Supplementary Note: Residue swaps in an 80-residue minibinder against the VapC45 PIN-like domain-containing protein of Hyphomicrobiales

Target, VapC45 PIN-like domain-containing protein (possibly one domain of a longer chain): MKLLVDHNLSPAIARALQPLYPDHTFQALKDRFPPDTSDVDWMTELDRESGWAVLTKDLRIQSRPHERLALDRSKIVFFFLEGAWRKYSVPEAAARLIRLVPLMAKTVDIADRGRFALPINAGSKLRPHRD
Starting binder, the first parent: SDKEEKYYKSARALVKAFRQVMKERLKGGADKETLRLAKKRFKYVLKAFKQNRDRGGKDDDWWDDDDDDDDDWDDDDDDR

Predicted complex (target, then binder):
């Protein structure tokens, strides 16, 4: 799995996950792309390769007509941190995500696209993201 | 103090999650050298969280951590 941590999340999340999962790639959007990179542009770049997912709290491109079309056509899996996730500190979020990497990797392996809400517990199932 | 309690709770949760996944990967046949490197790099991760606190990004740092070389995850109890 290749996971991009969106700009609305700390780059430290990507760095916390990498040591345990050397067979996966974790990158922060802030570290990989210039700060002025549009959502369409970095999605287009990710779409050049299979197996990319994005971890995000909020995806504003869902409400923009031009960017929404690019989102809908992309072969990218999105994992959303909703509800209770918003109250966790970065280390607490990293702790939970460390346990969830296998679920995310399996999802990316099976689905080539989709938008999912991550559960707070690793034993729970993914649910579709609600716009 | 509330700062110390918040710091220890966050650090303990992260270390506990790391140790749990380490055990599961070892049980699943992961190479021991790979796991030793993961532990070494994880110390760097903890240090980086502490350092990121000083950049004014208080909403996503450990917040109330001191600036010292703090290795709490080495001192953590094994039965929490």
């Amino acid at each position: 799995m290749k996971l991009l941590v969106d700009h609305n999340l700390s780059p430290a999340i990507a760095r916390a996950l990498q040591p345990l999962y050397p067979d996966h790639t974790f990158q922060a959007l802030k570290d990989r792309f210039p700060p002025d990179t549009s959502d369409v542009d970095w999605m287009t770049e990710l779409d050049r390769e299979s197996g990319w997912a994005v971890l995000t709290k909020d995806l504003r491109i869902q409400s923009r007509p031009h960017e929404r079309l690019a989102l809908d056509r992309s072969k990218i899996v999105f994992f959303f941190l909703e509800g209770a996730w918003r109250k966790y500190s970065v280390p607490e979020a990293a702790a939970r995500l460390i346990r969830l990497v296998p679920l995310m990797a399996k999802t990316v392996d099976i689905a080539d696209r989709g938008r999912f809400a991550l559960p707070i517990n690793a034993g729970s199932k993914l649910r579709p993201h609600r716009d | 103090s509330d700062k110390e309690e918040k710091y220890y709770k966050s650090a303990r949760a992260l270390v506990k999650a790391f140790r749990q996944v380490m055990k599961e990967r070892l049980k699943g046949g992961a190479d021991k050298e790979t796991l030793r490197l993961a532990k070494k790099r994880f110390k760097y991760v903890l240090k980086a969280f502490k350092q990121n606190r000083d950049r004014g990004g208080k909403d996503d740092d450990w917040w109330d951590d001191d600036d010292d070389d703090d290795d709490d995850w080495d001192d953590d109890d094994d039965d929490r």

Every structure and every verdict on binding in this note was computed; none was measured at the bench. Whether any of these designs binds in reality is unknown.

The predicted site on the target was built mainly from two helical stretches. One carried A12, R15, A16, P19 and L20; the other ran from W85 to R99 with short breaks, and included V90, P91, E92, A94, A95, I98 and R99. Loop residues N8, L9, S10, Y21, K57, Y88 and S89 lay at the edges. The surface was therefore largely greasy, with charged residues of both signs set around it.

The starting binder met this site with two helices. On helix 1, S10 lay against target P91, L14 against A94 and A95, and A17 against A95, I98 and R99. Further along, F18, V21 and M22 gathered around L20, with V21 also reaching I98. Q20 hydrogen-bonded to R99, and R25 hydrogen-bonded to the backbone of L20. On helix 2, A38 and R41 contacted P19, V45 contacted A16, and F49 contacted A12, A16 and V90. In each round below, swaps were made in the current parent and compared with it.

Round 1. The swap was F49->M, on binder helix 2. It was predicted to be harmless, with no real change in ranking, and the parent stayed as it was. F49 had rested against target A12, A16 and V90, whereas M49 kept only A12. Elsewhere, binder R25 gained contact with Y21 and V45 with R15. Methionine is also greasy, which may be why the site tolerated it.

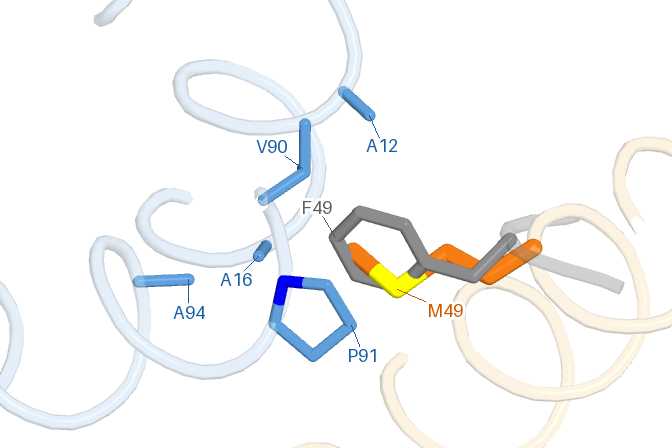
Close-up of F49->M, with the old side chain in gray, the new one in orange and target residues A12, A16, V90, P91 and A94 in blue. In every panel, a dashed line is a polar contact in that particular model; a bond that most other predictions lack is treated as absent in the text.

Round 2. Two swaps were made together, A17->E on helix 1 and V45->T on helix 2. The pair was predicted to weaken binding by a large margin, and the parent was kept. A17 had sat against target A95, I98 and R99, and V45 against A16. With both changed, the model no longer settled on a trustworthy pose, so the new contacts cannot be read. Both swaps put polar groups where greasy ones had been, a possible cause, but the round could not say which mattered.

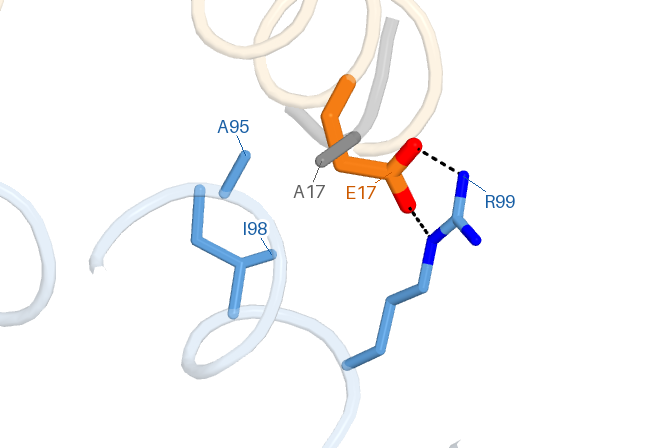
Close-up of A17->E with target residues A95, I98 and R99 drawn.

Round 3. This round combined Q20->N on helix 1 with R41->L on helix 2. The double variant was far less likely to bind, by the model, and neither swap was carried forward. In the parent, Q20 hydrogen-bonded to target R99 and R41 lay against P19. No reliable pose came back for the variant. Asparagine is shorter than glutamine and leucine lacks arginine's charge; either loss could have contributed, and the two were not separated.

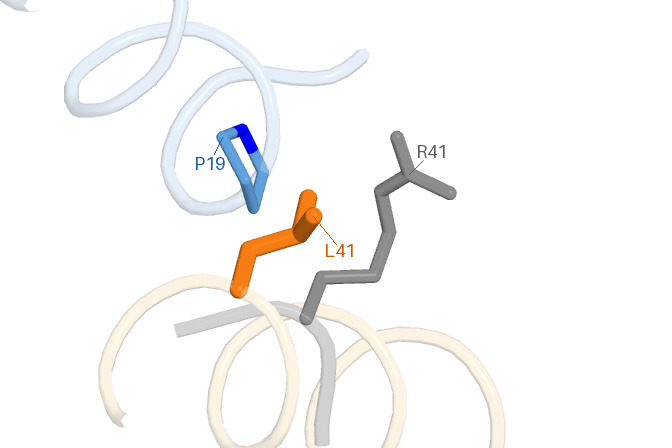
Close-up of R41->L with target residue P19 drawn.

Round 4. The swap was A13->S, on helix 1. The model called it harmless, level with the parent, which was retained. A13 had only grazed target A95. S13 instead formed a hydrogen bond to E92, a target residue that the alanine could not engage in this way. The new bond brought no visible gain, perhaps because a single small polar contact at the edge adds little.

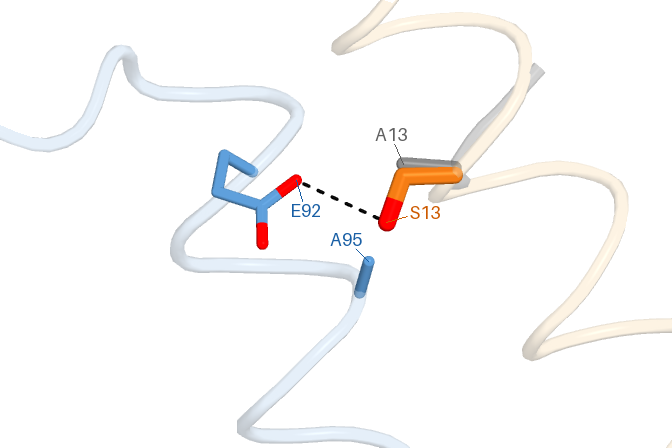
Close-up of A13->S with target residues E92 and A95 drawn.

Round 5. S10->R on helix 1 was joined with F42->I on helix 2. Together they were predicted to be harmful, a plain loss rather than a severe one, and the parent did not change. S10 had contacted target P91, while F42 had made only slight contact with P19 and I98. The variant gave no dependable pose. Arginine is much larger than serine and may have crowded the P91 region, but the F42 swap could equally have played a part.

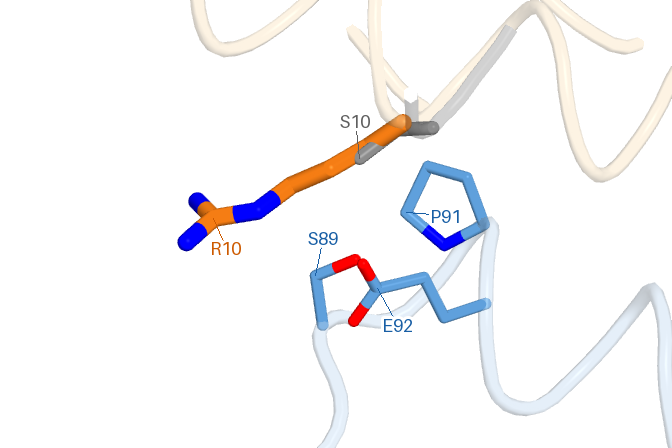
Close-up of S10->R with target residues S89, P91 and E92 drawn.

Round 6. The swaps were S10->L on helix 1 and R41->F on helix 2. The pair was predicted to weaken binding severely, so the parent stood. The positions replaced had touched target P91 and P19 respectively, and the model found no pose it could support afterwards. Each swap traded a polar or charged side chain for a greasy one, which may not suit these places; the round did not divide the blame.

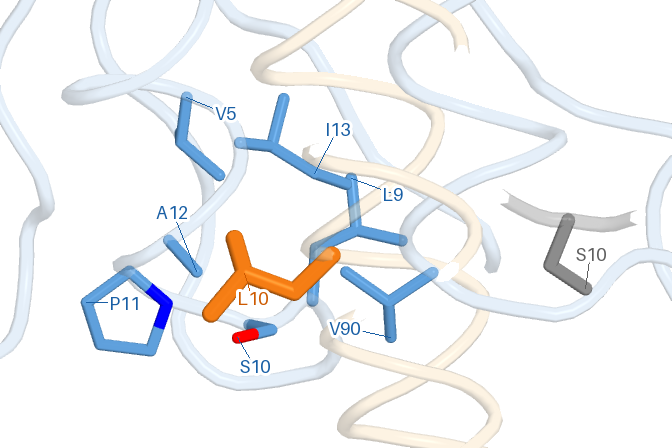
Close-up of S10->L, the variant laid onto the earlier design's pose, with target residues V5, L9, S10, P11, A12, I13 and V90 drawn.

Round 7. K27->A, on helix 1, was paired with W63->L, in a loop near the binder's acidic tail. The pair was predicted to be harmless, and the parent was left alone. Neither K27 nor W63 had held a steady contact with the target, and neither replacement acquired one. The simplest inference is that these side chains, as modelled in this parent, contributed little to the interface.

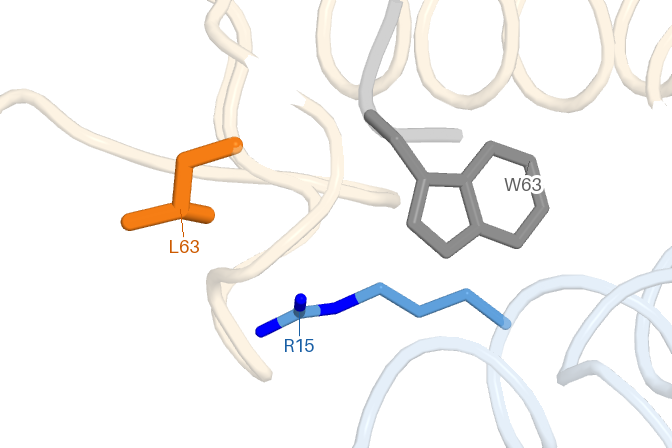
Close-up of W63->L, the old binder laid onto the new pose, with target residue R15 drawn.

Round 8. A single swap was made, R25->E, on helix 1. By the model, the variant was far less likely to bind, and R25 remained in the parent. The arginine side chain had hydrogen-bonded to the backbone of target L20. With glutamate there, no credible pose emerged. The swap replaced a positive charge with a negative one, and that reversal is the likeliest reason for the collapse. Because nothing else was changed, the loss belongs to this position.

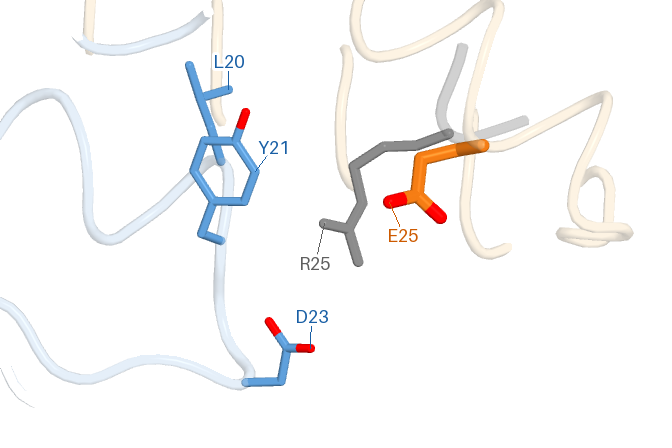
Close-up of R25->E with target residues L20, Y21 and D23 drawn.

Round 9. The swap was L14->M, on helix 1. It was predicted to be harmful, by a plain margin, and L14 was kept. The leucine had lain against target A94 and A95; the methionine held both and added P91. Away from the swap, binder A38 lost its contact with P19. Since position 14 itself gained a contact, the contacts do not readily explain the drop.

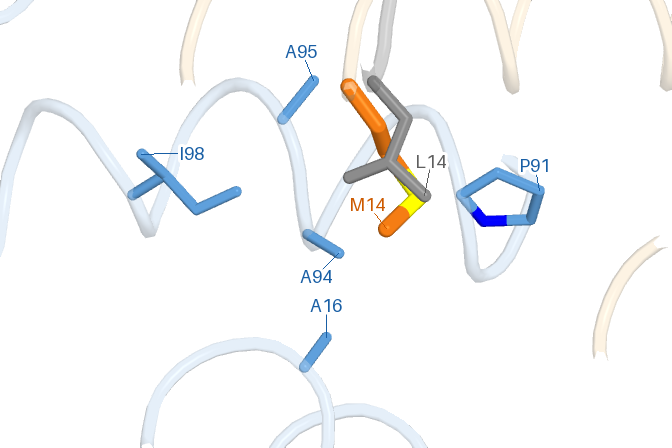
Close-up of L14->M with target residues A16, P91, A94, A95 and I98 drawn.

Round 10. A13->K on helix 1 was combined with K50->M on helix 2. The double variant was predicted to strengthen binding, a plain gain, and both swaps entered the parent. A13 had merely grazed target A95, whereas K13 lay against E92 and formed a salt bridge with it. Position 50 had no steady target contact before or after. R25 also gained contact with Y21, while A38 lost P19. The attraction between K13 and E92 is a reasonable explanation, but K50->M was never separated from it.

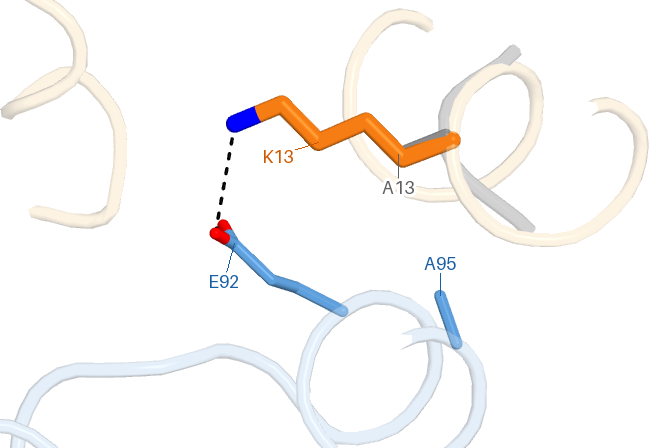
Close-up of A13->K with target residues E92 and A95 drawn.

Round 11. On the new parent, M22->Q on helix 1 was joined with A38->S on helix 2. The pair was predicted to be strongly harmful, and neither swap was retained. M22 had contacted target L20, and A38 had made light contact with P19 and L20. The model returned no convincing pose. Both swaps brought polarity to greasy surroundings, which probably cost something, though the share owed to each is unknown.

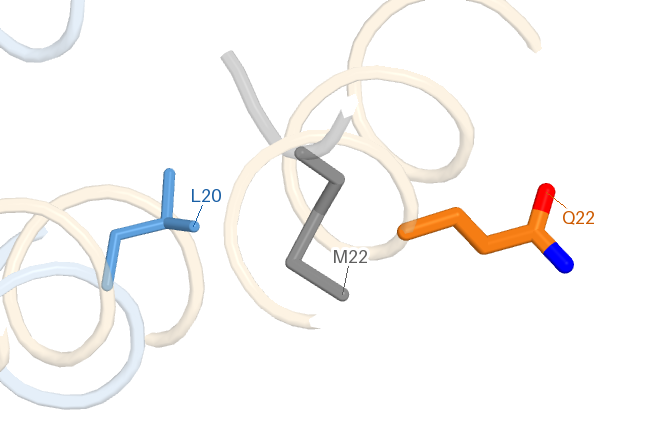
Close-up of M22->Q, the variant laid onto the earlier design's pose, with target residue L20 drawn.

Round 12. Two helix 1 swaps were made, A11->Y and K16->D. Together they made the design far less likely to bind, by the model, and the parent was unchanged. A11 had only brushed target P91, and K16 had only brushed R99. No trustworthy pose was obtained. One swap added a bulky aromatic ring and the other reversed a charge; the contacts do not show which was at fault.

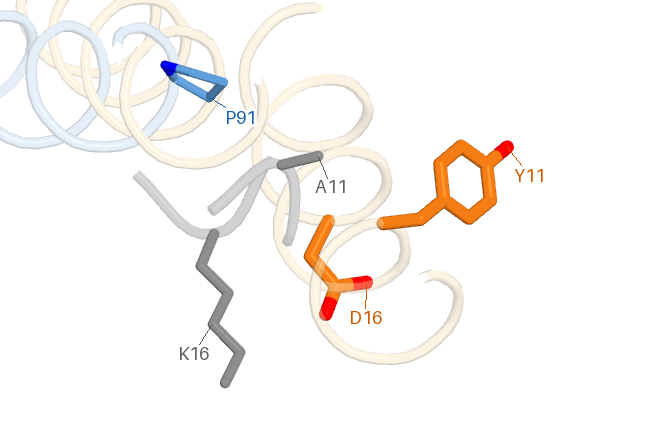
Close-up of A11->Y, K16->D, the variant laid onto the earlier design's pose, with target residue P91 drawn.

Round 13. A17->E, on helix 1, was made alone this time. It was predicted to be harmless, neither helping nor hurting appreciably, and A17 stayed in the parent. In this parent A17 had contacted target A95 and I98. E17 kept A95, lost I98 and formed a salt bridge with R99. Binder S10 gained contact with E92, and K13 gained A95 but came close to R96, which has the same charge. The new attraction at R99 may have been offset by that repulsion.

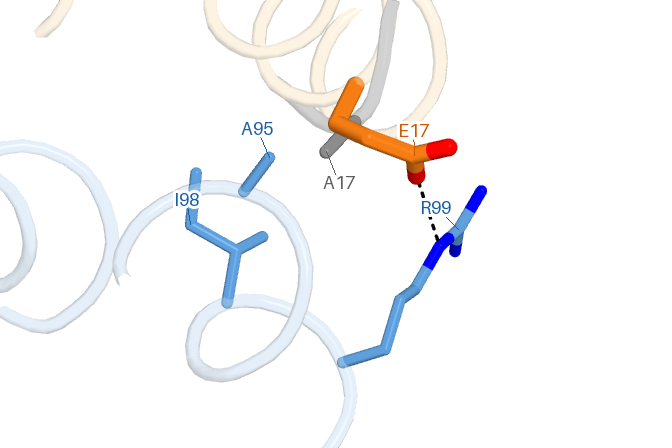
Close-up of A17->E with target residues A95, I98 and R99 drawn.

Round 14. R41->E on helix 2 was paired with W63->L in the loop. The pair was predicted to weaken binding plainly, and the parent was kept. R41 had contacted target P19, and E41 still did, while A38 gained P19 and the whole pose shifted. Position 63 had no steady target contact either way, and W63->L had been harmless in round 7, although with K27->A and in an earlier parent. Suspicion therefore falls on position 41, where the charge reversal may have mattered more than the surviving contact.

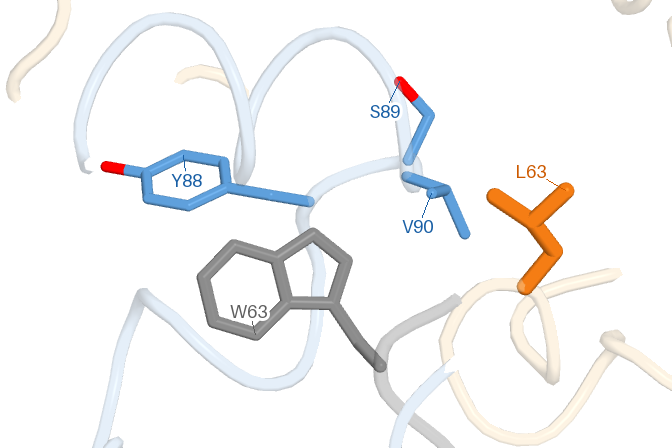
Close-up of W63->L, the old binder laid onto the new pose, with target residues Y88, S89 and V90 drawn.

Round 15. The swap was A11->L, on helix 1. It was predicted to be helpful, a plain improvement, and L11 entered the parent beside K13 and M50. A11 had barely met target P91, whereas L11 rested firmly against it; binder S10 also gained contact with E92. Leucine offers more greasy surface than alanine, which probably suited P91. As the only swap in the round, it can take the credit.

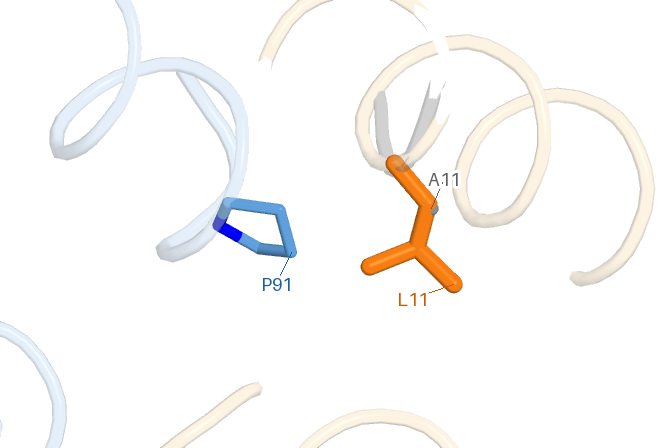
Close-up of A11->L with target residue P91 drawn.

Round 16. The swap was W73->Y, in the acidic tail. It was predicted to be harmless, and the parent kept its tryptophan. Neither residue held a steady contact with the target. One aromatic side chain replaced another away from the interface, so little change was to be expected.

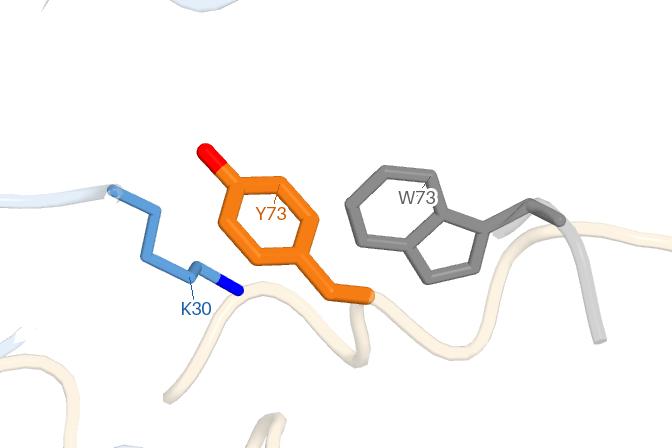
Close-up of W73->Y, the old binder laid onto the new pose, with target residue K30 drawn.

Round 17. The swap was A17->D, on helix 1. The variant was less likely to bind, by the model, a plain loss, and A17 was retained. D17 kept target A95, gave up I98 and formed a salt bridge with R99, much as E17 had done. This time, however, K13 lost its salt bridge with E92 and pressed against the like-charged R96, and Q20 lost its hydrogen bond to R99. Those losses probably outweighed the single attraction gained.

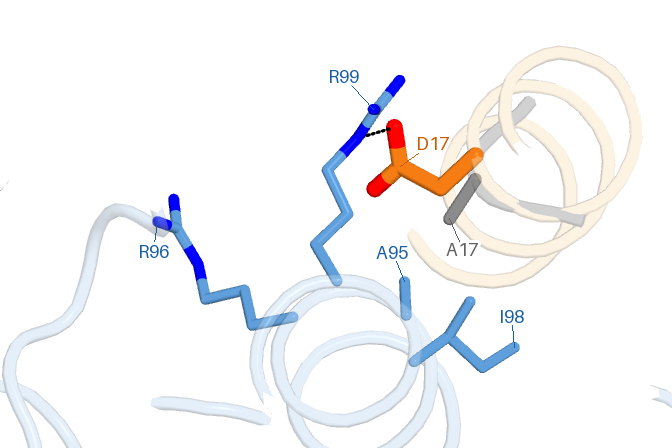
Close-up of A17->D with target residues A95, R96, I98 and R99 drawn.

Round 18. The swap was W62->E, on the short helix 3. It was predicted to be harmless, and W62 stayed. The tryptophan had lain against target L9 and K57, while E62 had no steady contact and the pose shifted. Losing those contacts without penalty suggests that they carried little weight in the prediction.

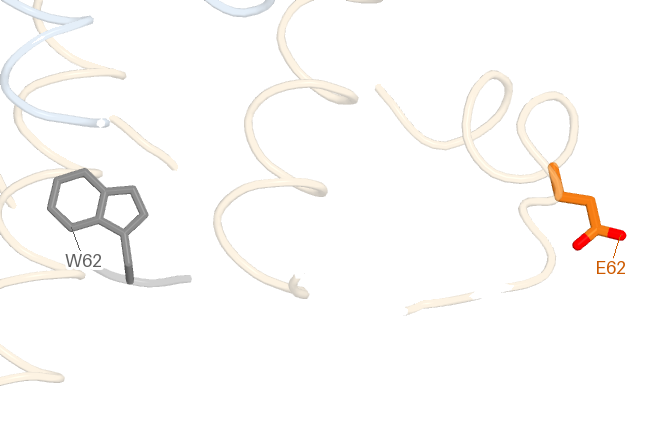
Close-up of W62->E, the old binder laid onto the new pose, with no target residue close enough to be drawn.

Round 19. A17->E and V45->T were combined again, now in the parent carrying L11, K13 and M50. The pair was predicted to be severely harmful, and the parent was kept. E17 held target A95 and I98 and formed a salt bridge with R99. V45 had contacted A16 and P19; T45 touched R15 and A16 and hydrogen-bonded to the backbone of R15. The pose shifted, Q20 lost its bond to R99, and K13 again neared R96. Since A17->E alone had been harmless in round 13, the loss of greasy surface at position 45 is the leading suspect, though V45->T was never tried alone.

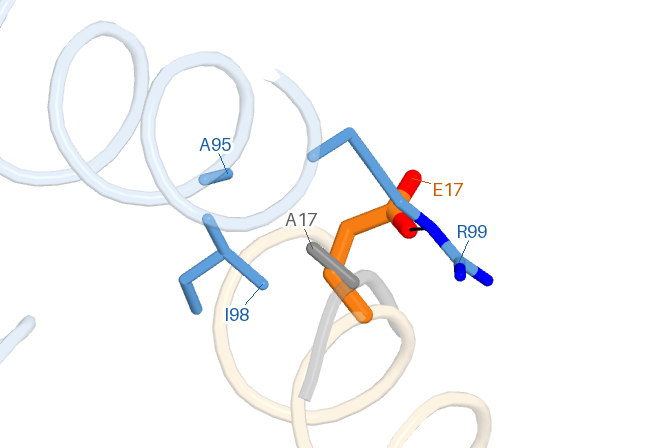
Close-up of A17->E with target residues A95, I98 and R99 drawn.

The best design was thus the starting binder with A11->L, A13->K and K50->M. It was predicted to bind far better than the start, through an interface the model held with confidence. Besides the contacts already described, Y7 lay against target P91, W63 hydrogen-bonded to the backbone of Y88, and the backbone of D59 hydrogen-bonded to S10 of the target.

Best design: SDKEEKYYKSLRKLVKAFRQVMKERLKGGADKETLRLAKKRFKYVLKAFMQNRDRGGKDDDWWDDDDDDDDDWDDDDDDR

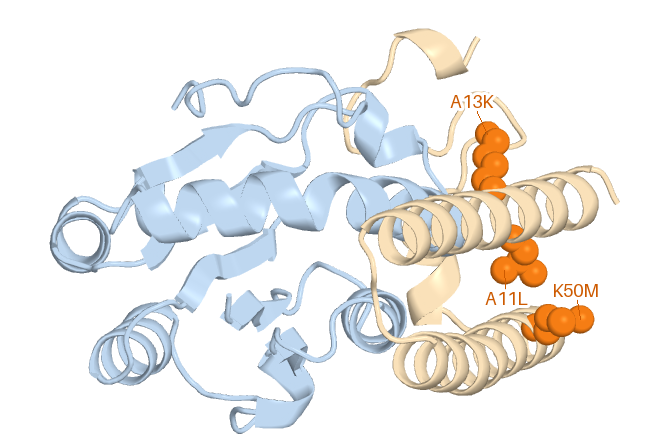
The whole final complex, target in pale blue and binder in pale orange, with the side chains that differ from the start shown as orange spheres.

What this target wants from a binder, as far as the predictions go, is a greasy helical face with a few well-placed charges. Around target P91, A94 and A95, they favored leucine at binder positions 11 and 14: leucine beat alanine at 11 and methionine at 14. Tyrosine at 11 failed only in company with K16->D, so it remains unresolved. Around L20, they favored keeping F18, V21 and M22, although only M22 was varied, and only together with A38. Near A16 and P19, valine at 45 looked preferable to threonine, with the doubt that both losses also included E17. Position 49 accepted either phenylalanine or methionine.

Among the charged and polar positions, R25 had the clearest support, since glutamate there was severely harmful on its own. Lysine at 13, facing E92, accompanied a gain but arrived with K50->M; serine there was neutral. Arginine at 41 also seemed worth keeping, because leucine, phenylalanine and glutamate all accompanied losses, each alongside another swap. Serine at 10 and glutamine at 20 merit the same caution, as their replacements were likewise never tried alone. At 17, alanine and glutamate ranked level while aspartate was worse, so a salt bridge to R99 was not enough by itself to improve the prediction.

The predictions therefore advise against reversing the charge at 25, placing polar groups on the greasy face without good reason, and trading existing contacts for one new attraction. They showed little sensitivity to the swaps tried at 27, 62, 63 and 73, where changes seem least likely to matter.